Engineer: The target is a bacterial DUF433 domain-containing protein: MIFPIITERPPLEMNNDGVVRVGGTRVTLDTIVVAFNEGSTAEEIAYQYPSLHLADVYAVIGYYLRHRDEIETYMHQRQQQAQETRKQNESRFSPSDVRERLQARRKSTRKGVDGIRKKQPSTF

The starting binder is a nanobody: EVQLVESGGGLVQPGGSLTLSCAASGFTISSLALAWYRQAPGKKRELVAGIFFLHITWYMDSVKGRFTISRDNAKNSVYLQMNSLRAEDTAVYYCATAENMFVLLRGRSDSDILWGQGTLVTVSS

Here is the predicted structure of the unmutated complex.
Amino acid sequence: MIFPIITERPPLEMNNDGVVRVGGTRVTLDTIVVAFNEGSTAEEIAYQYPSLHLADVYAVIGYYLRHRDEIETYMHQRQQQAQETRKQNESRFSPSDVRERLQARRKSTRKGVDGIRKKQPSTF
Amino acid sequence: EVQLVESGGGLVQPGGSLTLSCAASGFTISSLALAWYRQAPGKKRELVAGIFFLHITWYMDSVKGRFTISRDNAKNSVYLQMNSLRAEDTAVYYCATAENMFVLLRGRSDSDILWGQGTLVTVSS
Repeated sequence: MIFPIITERPPLEMNNDGVVRVGGTRVTLDTIVVAFNEGSTAEEIAYQYPSLHLADVYAVIGYYLRHRDEIETYMHQRQQQAQETRKQNESRFSPSDVRERLQARRKSTRKGVDGIRKKQPSTF
Repeated sequence: EVQLVESGGGLVQPGGSLTLSCAASGFTISSLALAWYRQAPGKKRELVAGIFFLHITWYMDSVKGRFTISRDNAKNSVYLQMNSLRAEDTAVYYCATAENMFVLLRGRSDSDILWGQGTLVTVSS
């Protein structure tokens, strides 16, 4: 039997609150990314968070380095969601905003097309 | 014409499989969260599976190990592979997108979620 070379998925799962955690632990993706960007090595991170396996820390750092923009967007969205929760009593929603935001995003990438509003299901 | 269009629903026997597809038009999905919801007759709509970026997924407990959500950004599409189907999986399945998974997980205002029109899955002997 030869040693197979297979692609492994990063040790990351999202919980019911939209928080990405590492290696089946309570440690968040954000925690590892912040520590890494502050100059910590994977070994130092694993020492500080003993529930983490060193291999998982390295896998998360490698995944972050390959998907930096997406992960930083995720971390920004987490902070915005925490702020939105505190300010939800001020929030007003426009029925056309989602379509307009998607169209604006398309126009900023130079792919504009008109859209129509689809059926809007009720909340839970 | 910003829309999500589902396909692949139909009648299937218990234990069978279906693949649902959802094609986005008028926008690109590459930076968006994508999900499948379902609504059985007389029941509340429930989140079935979500995908954030390429690899970060979420599943409701009753479908874990049976359903797989995936995305193909080049085809601007999201998929739900449904295996080992059961009668309780009978529902209208909706594709949905939002700026992030927090919106989809919390089931916030309809104005923050773009919905497809749905495709019916019936699991019956």

Where do they meet?

Analyst: The binder's CDR2 loop lies against target Met14, Val20 and their neighbors, while CDR3 reaches the helix carrying target Tyr74 and Gln77. Numbering is sequential along each chain, without an antibody scheme. All structures and effects here come from comparing computed models, not from measurement.

Engineer: What does the candidate F102R/D110Y do?

Analyst: Binder Phe102 rests against target Gly18, Tyr74, Gln77, Arg78 and Gln81; Asp110 has no lasting contact. The pair is predicted to destabilize the complex, leaving no reliable pose. Arginine may fit poorly beside target Arg78, though either swap could contribute.

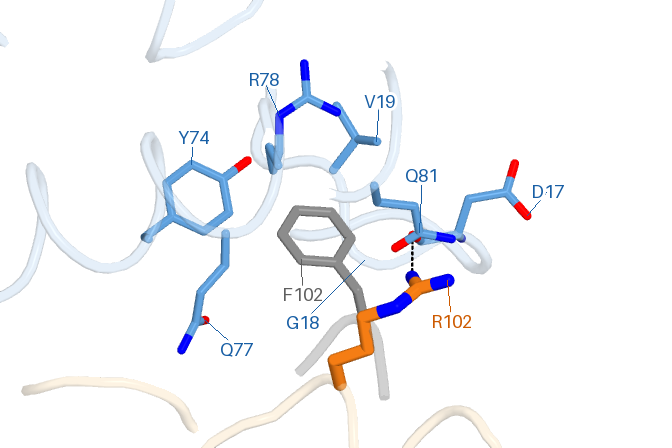
F102R, with the old side chain gray, the new one orange, and target residues including Tyr74, Arg78 and Gln81 blue. Each close-up shows one of several predicted models, with close polar atoms joined by dashes; the text goes by what most predictions agree on, which may be fewer bonds.

Engineer: And N100S/D112L?

Analyst: Binder Asn100 leans on target Gln77, and Asp112 has no consistent partner. Predicted stability is about unchanged, so the starting design remains the current lead. The binder shifts and Ser100 hydrogen-bonds to target Gln77, suggesting that another small polar residue can serve here.

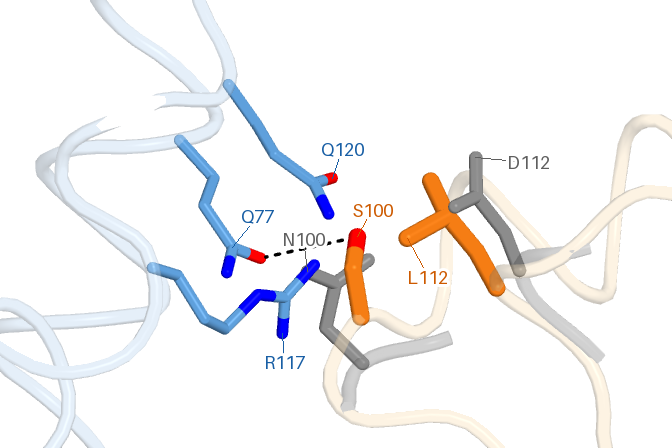
N100S/D112L, with target Gln77, Arg117 and Gln120.

Engineer: What about N100L/L105K?

Analyst: Besides Asn100, this replaces binder Leu105, which grazes the target from Met14 to Gly18. The candidate is predicted to destabilize the complex. Its placement is uncertain, but leucine may suit the target's Gln77 amide poorly, or the added charge may be unwelcome.

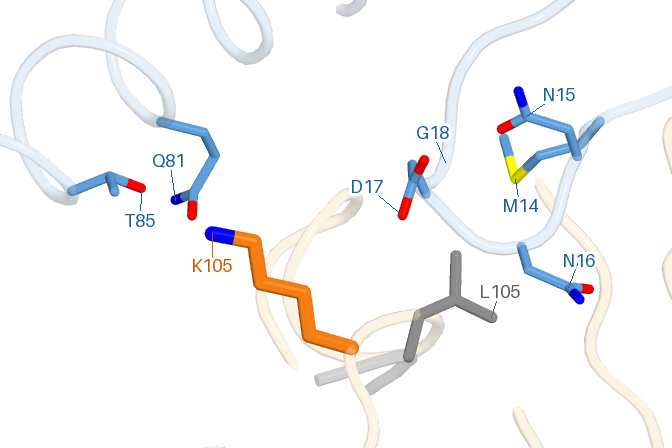
L105K, with the target stretch from Met14 to Gly18.

Engineer: How does W58Y/S109D fare?

Analyst: Binder Trp58 covers target Asn15 and Asn16, hydrogen-bonding to the latter; Ser109 makes no regular contact. The predicted effect is neutral, and neither swap is kept. In a shifted pose, Tyr58 preserves those interactions and adds target Met14, so one polar aromatic apparently substitutes for another.

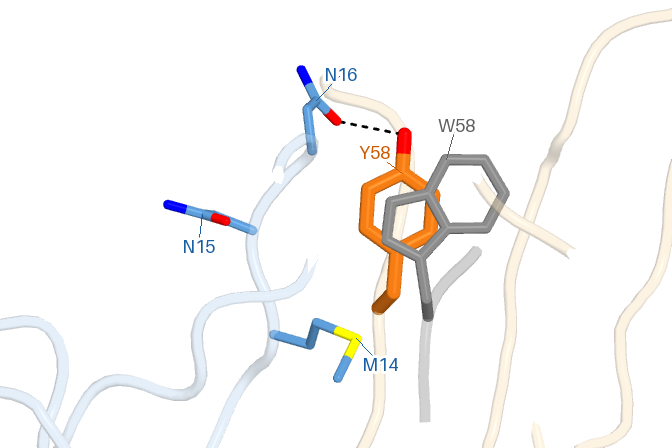
W58Y, with target Met14, Asn15 and Asn16.

Engineer: And F52H/W58K?

Analyst: Binder Phe52 sits against target Met14 and Tyr74, and Trp58 against the two asparagines. Replacing both is predicted to destabilize the complex. No dependable pose emerges; more polar side chains may cover this partly hydrophobic surface less well.

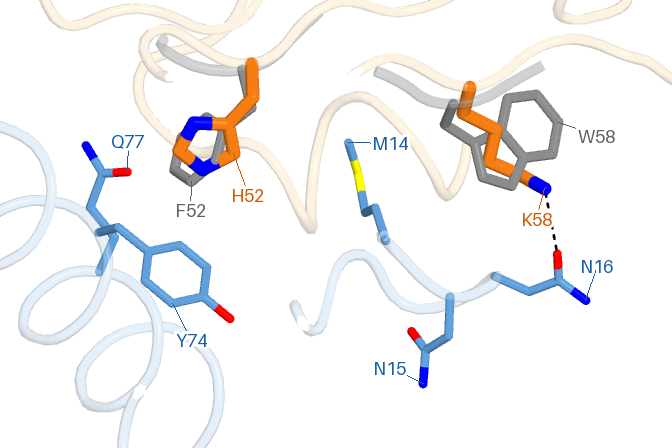
F52H/W58K, with target Met14, Asn15, Asn16 and Tyr74.

Engineer: What happens with E99T/F102R?

Analyst: Binder Glu99 only brushes target Gln77, whereas Phe102 lies along the helix. These swaps are predicted to destabilize the complex, with no trustworthy geometry. Two unfavorable candidates now share F102R, which casts suspicion on it without isolating it.

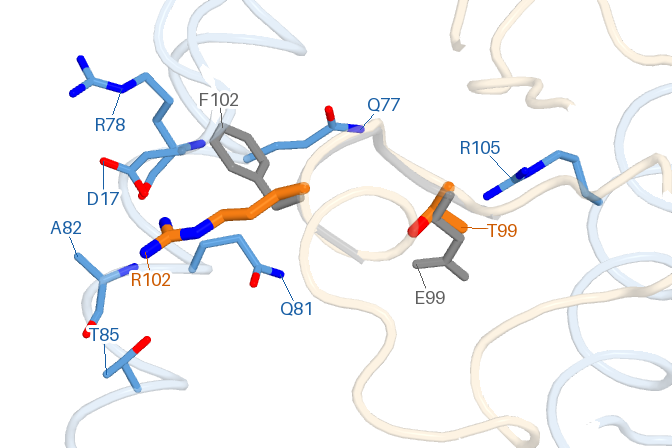
E99T/F102R, with target Gln77, Arg78 and Gln81.

Engineer: What of R106F/D112Y?

Analyst: Binder Arg106 skims target Gln81 and Thr85, while Asp112 has no regular partner. The prediction is that they destabilize the complex. The new pose is unresolved, and such faint original contacts don't explain the loss.

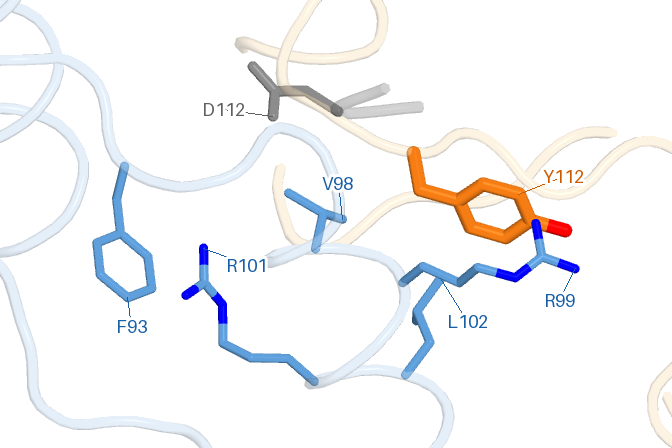
D112Y, with target Phe93, Arg99 and Arg101.

Engineer: And I56K/D112Q?

Analyst: Binder Ile56 nestles against target Met14 and Val20, while Asp112 is unengaged. This candidate is predicted to destabilize the complex severely. It cannot be placed reliably, but burying lysine's charge against two nonpolar side chains would plausibly be costly.

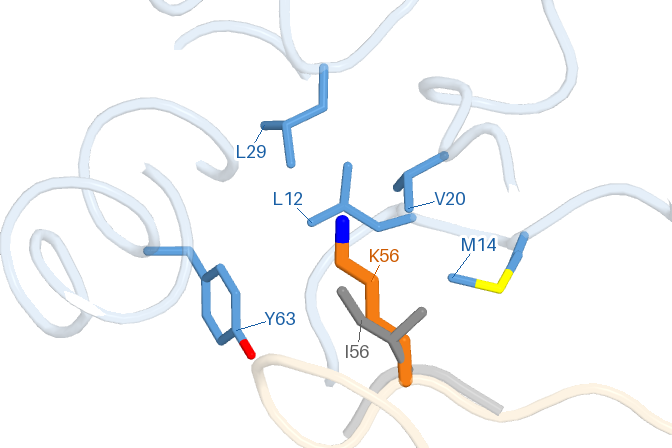
I56K, with target Leu12, Met14 and Val20.

Engineer: How about E99D/N100H?

Analyst: Both original binder residues meet target Gln77, Glu99 only lightly. Together the swaps are predicted to destabilize the complex. Without a clear pose, one can only suggest that histidine, like leucine, fits position 100 less well than asparagine or serine.

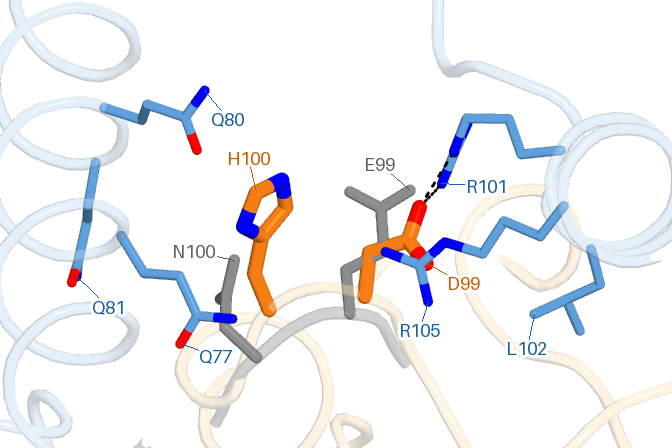
E99D/N100H, with target Gln77, Gln80 and Gln81.

Engineer: What does I56L/W58A do?

Analyst: It changes binder Ile56, on target Met14 and Val20, and Trp58, on target Asn15 and Asn16. It is predicted to stabilize the complex greatly and becomes the current lead. Leu56 keeps target Met14, while Ala58 scarcely reaches the asparagines. As the binder resettles, its Phe53 gains target Met14 and Val20, and its Leu54 gains target Tyr63. Binder Phe52 loses target Tyr74, and binder His55 loses target Pro10. Removing a bulky ring and moving a side-chain branch may let CDR2 seat its hydrophobic residues better, but neither swap can take the credit alone.

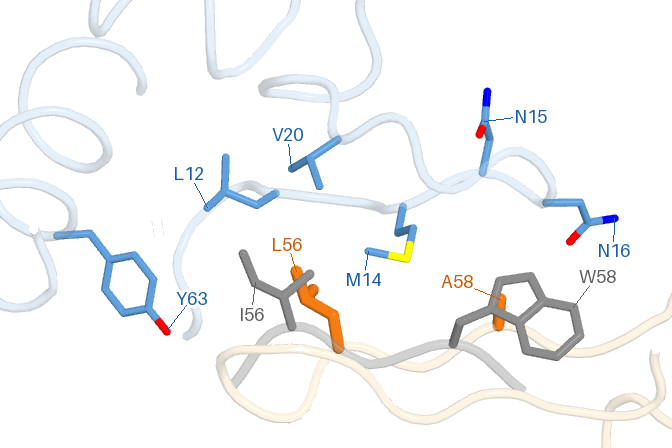
I56L/W58A, with target Met14, Asn15, Asn16 and Val20.

Engineer: From that design, what about T28Q/L54I?

Analyst: Binder Thr28, in CDR1, grazes target Asp114, and Leu54 lies among target Tyr63, His67, Glu70 and Ile71. The pair is predicted to destabilize the complex sharply. In the altered pose, Gln28 brushes target Arg105 and Ile54 merely skims target Glu70. Binder Phe53 loses target Met14, Val20 and Ile71, although binder His55 picks up target Tyr63. Isoleucine branches nearer the backbone than leucine, which may unseat the loop.

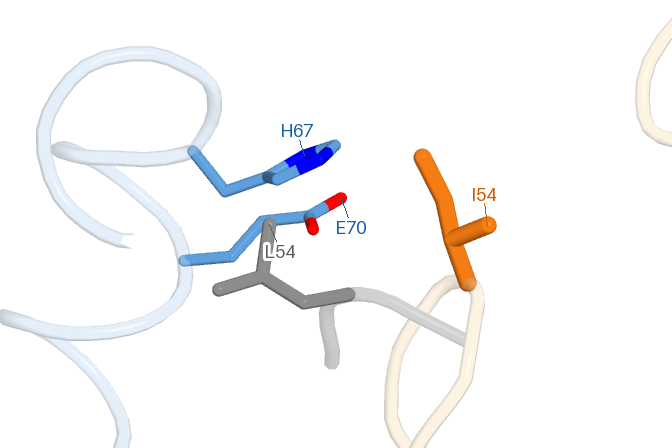
L54I, with target His67 and Glu70.

Engineer: And M101P/S109D?

Analyst: Binder Met101 contacts target Met14, Gly18 and Tyr74 and makes a backbone hydrogen bond with target Gln77; Ser109 is unengaged. These swaps are predicted to destabilize the complex strongly. The pose moves, leaving Pro101 against target Gln77 alone. Binder Glu99 and Asn100 lose hydrogen bonds to target Gln77 and Gln80, respectively, and Asn100 its packing on Gln77, while binder Leu56 gains target Leu12. Proline lacks both methionine's reach and a backbone NH, a likely cause given that S109D appeared in a neutral candidate.

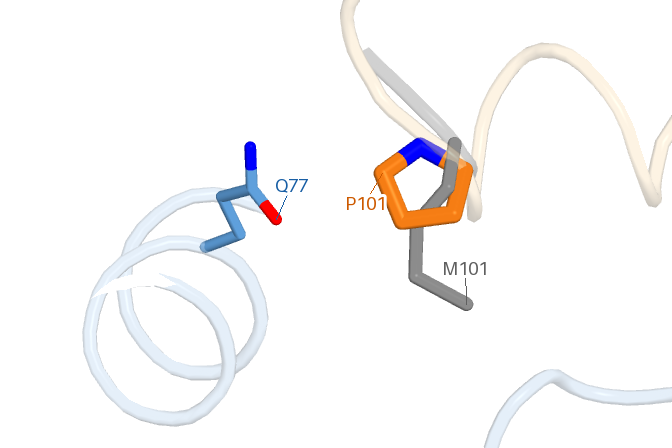
M101P, with target Gln77.

Engineer: How does G26M/F102H compare?

Analyst: Binder Gly26 has no persistent contact, while Phe102 still spans target Gly18 and the helix. A large destabilization of the complex is predicted, with no settled pose. Histidine's smaller, more polar ring may be a poor substitute, though G26M could also matter.

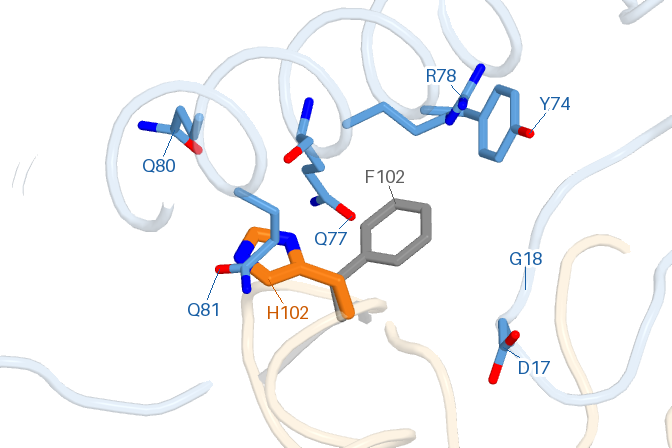
F102H, with target Gly18, Tyr74, Gln77 and Arg78.

Engineer: What about F52R/F102R?

Analyst: Binder Phe52 now rests on target Met14, and Phe102 on the same helical patch. The candidate is predicted to destabilize the complex heavily. Its contacts are uncertain, but trading two nonpolar rings for charges probably sacrifices packing and adds a desolvation cost.

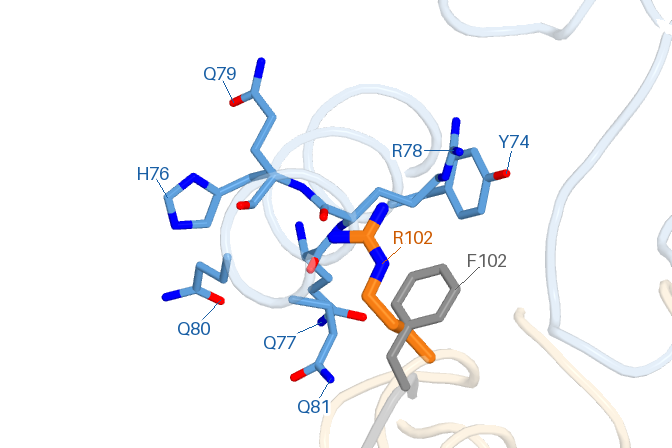
F102R, with target Tyr74, Gln77, Arg78 and Gln81.

Engineer: And H55D/E99K?

Analyst: In the current lead, His55 has no stable contact, and Glu99 makes a backbone hydrogen bond with target Gln77. The pair is predicted to stabilize the complex, and both swaps are kept. Asp55 stays unengaged and Lys99 retains the bond. With a shift in pose, binder Tyr59 gains a backbone hydrogen bond to target Asn16, while binder Phe53 loses target Ile71. That bond or the redistributed charge may help, but the swapped residues' own contacts don't explain the gain.

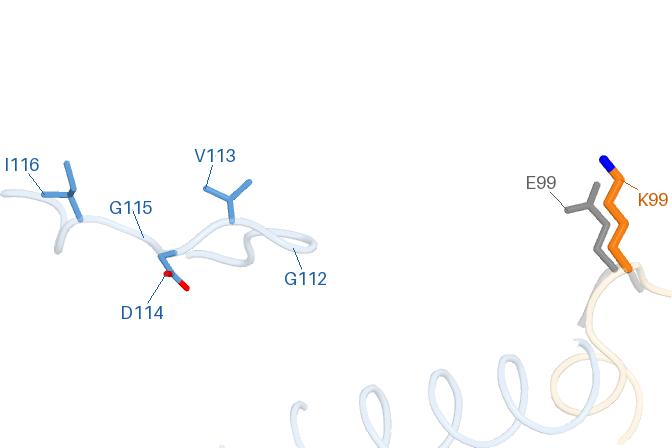
E99K, with the target stretch from Gly112 to Ile116, including Asp114.

Engineer: Which design comes out best overall?

Analyst: The one carrying H55D/I56L/W58A/E99K, which has a confidently modelled interface and is predicted to form a far more stable complex than the start: EVQLVESGGGLVQPGGSLTLSCAASGFTISSLALAWYRQAPGKKRELVAGIFFLDLTAYMDSVKGRFTISRDNAKNSVYLQMNSLRAEDTAVYYCATAKNMFVLLRGRSDSDILWGQGTLVTVSS

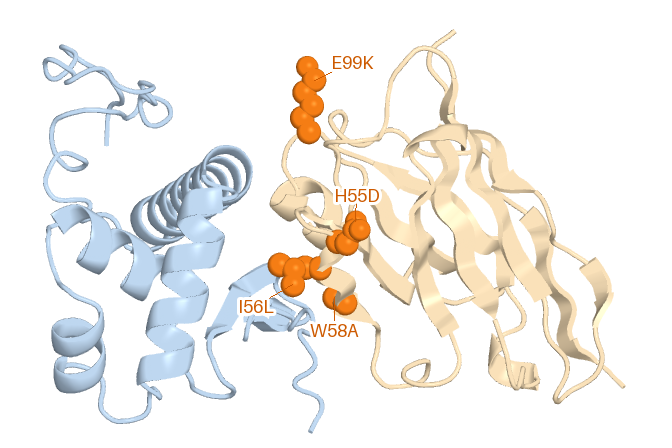
The final complex, with the target pale blue, the binder pale orange, and side chains that differ from the start as orange spheres.

Engineer: So what does this target want from a binder?

Analyst: The predictions favor hydrophobic coverage from two loops. In CDR2, Phe52, Phe53 and Leu56 gather around target Met14, the latter two also reaching target Val20, while Leu54 fits among target Tyr63, His67, Glu70 and Ile71. A small residue at binder position 58 is favored in combination with Leu56.

In CDR3, they favor a flexible, nonpolar Met101 and an aromatic Phe102 against target Gly18 and Tyr74, with a small polar residue at position 100 beside target Gln77. Backbone hydrogen bonds link binder positions 99 and 101 to target Gln77, and Tyr59 to target Asn16.

Because every swap comes paired, the warnings are inferences: avoid positive charges at binder positions 52, 56 and 102, histidine in place of Phe52 or Phe102, bulkier residues at 100, isoleucine at 54 and proline at 101.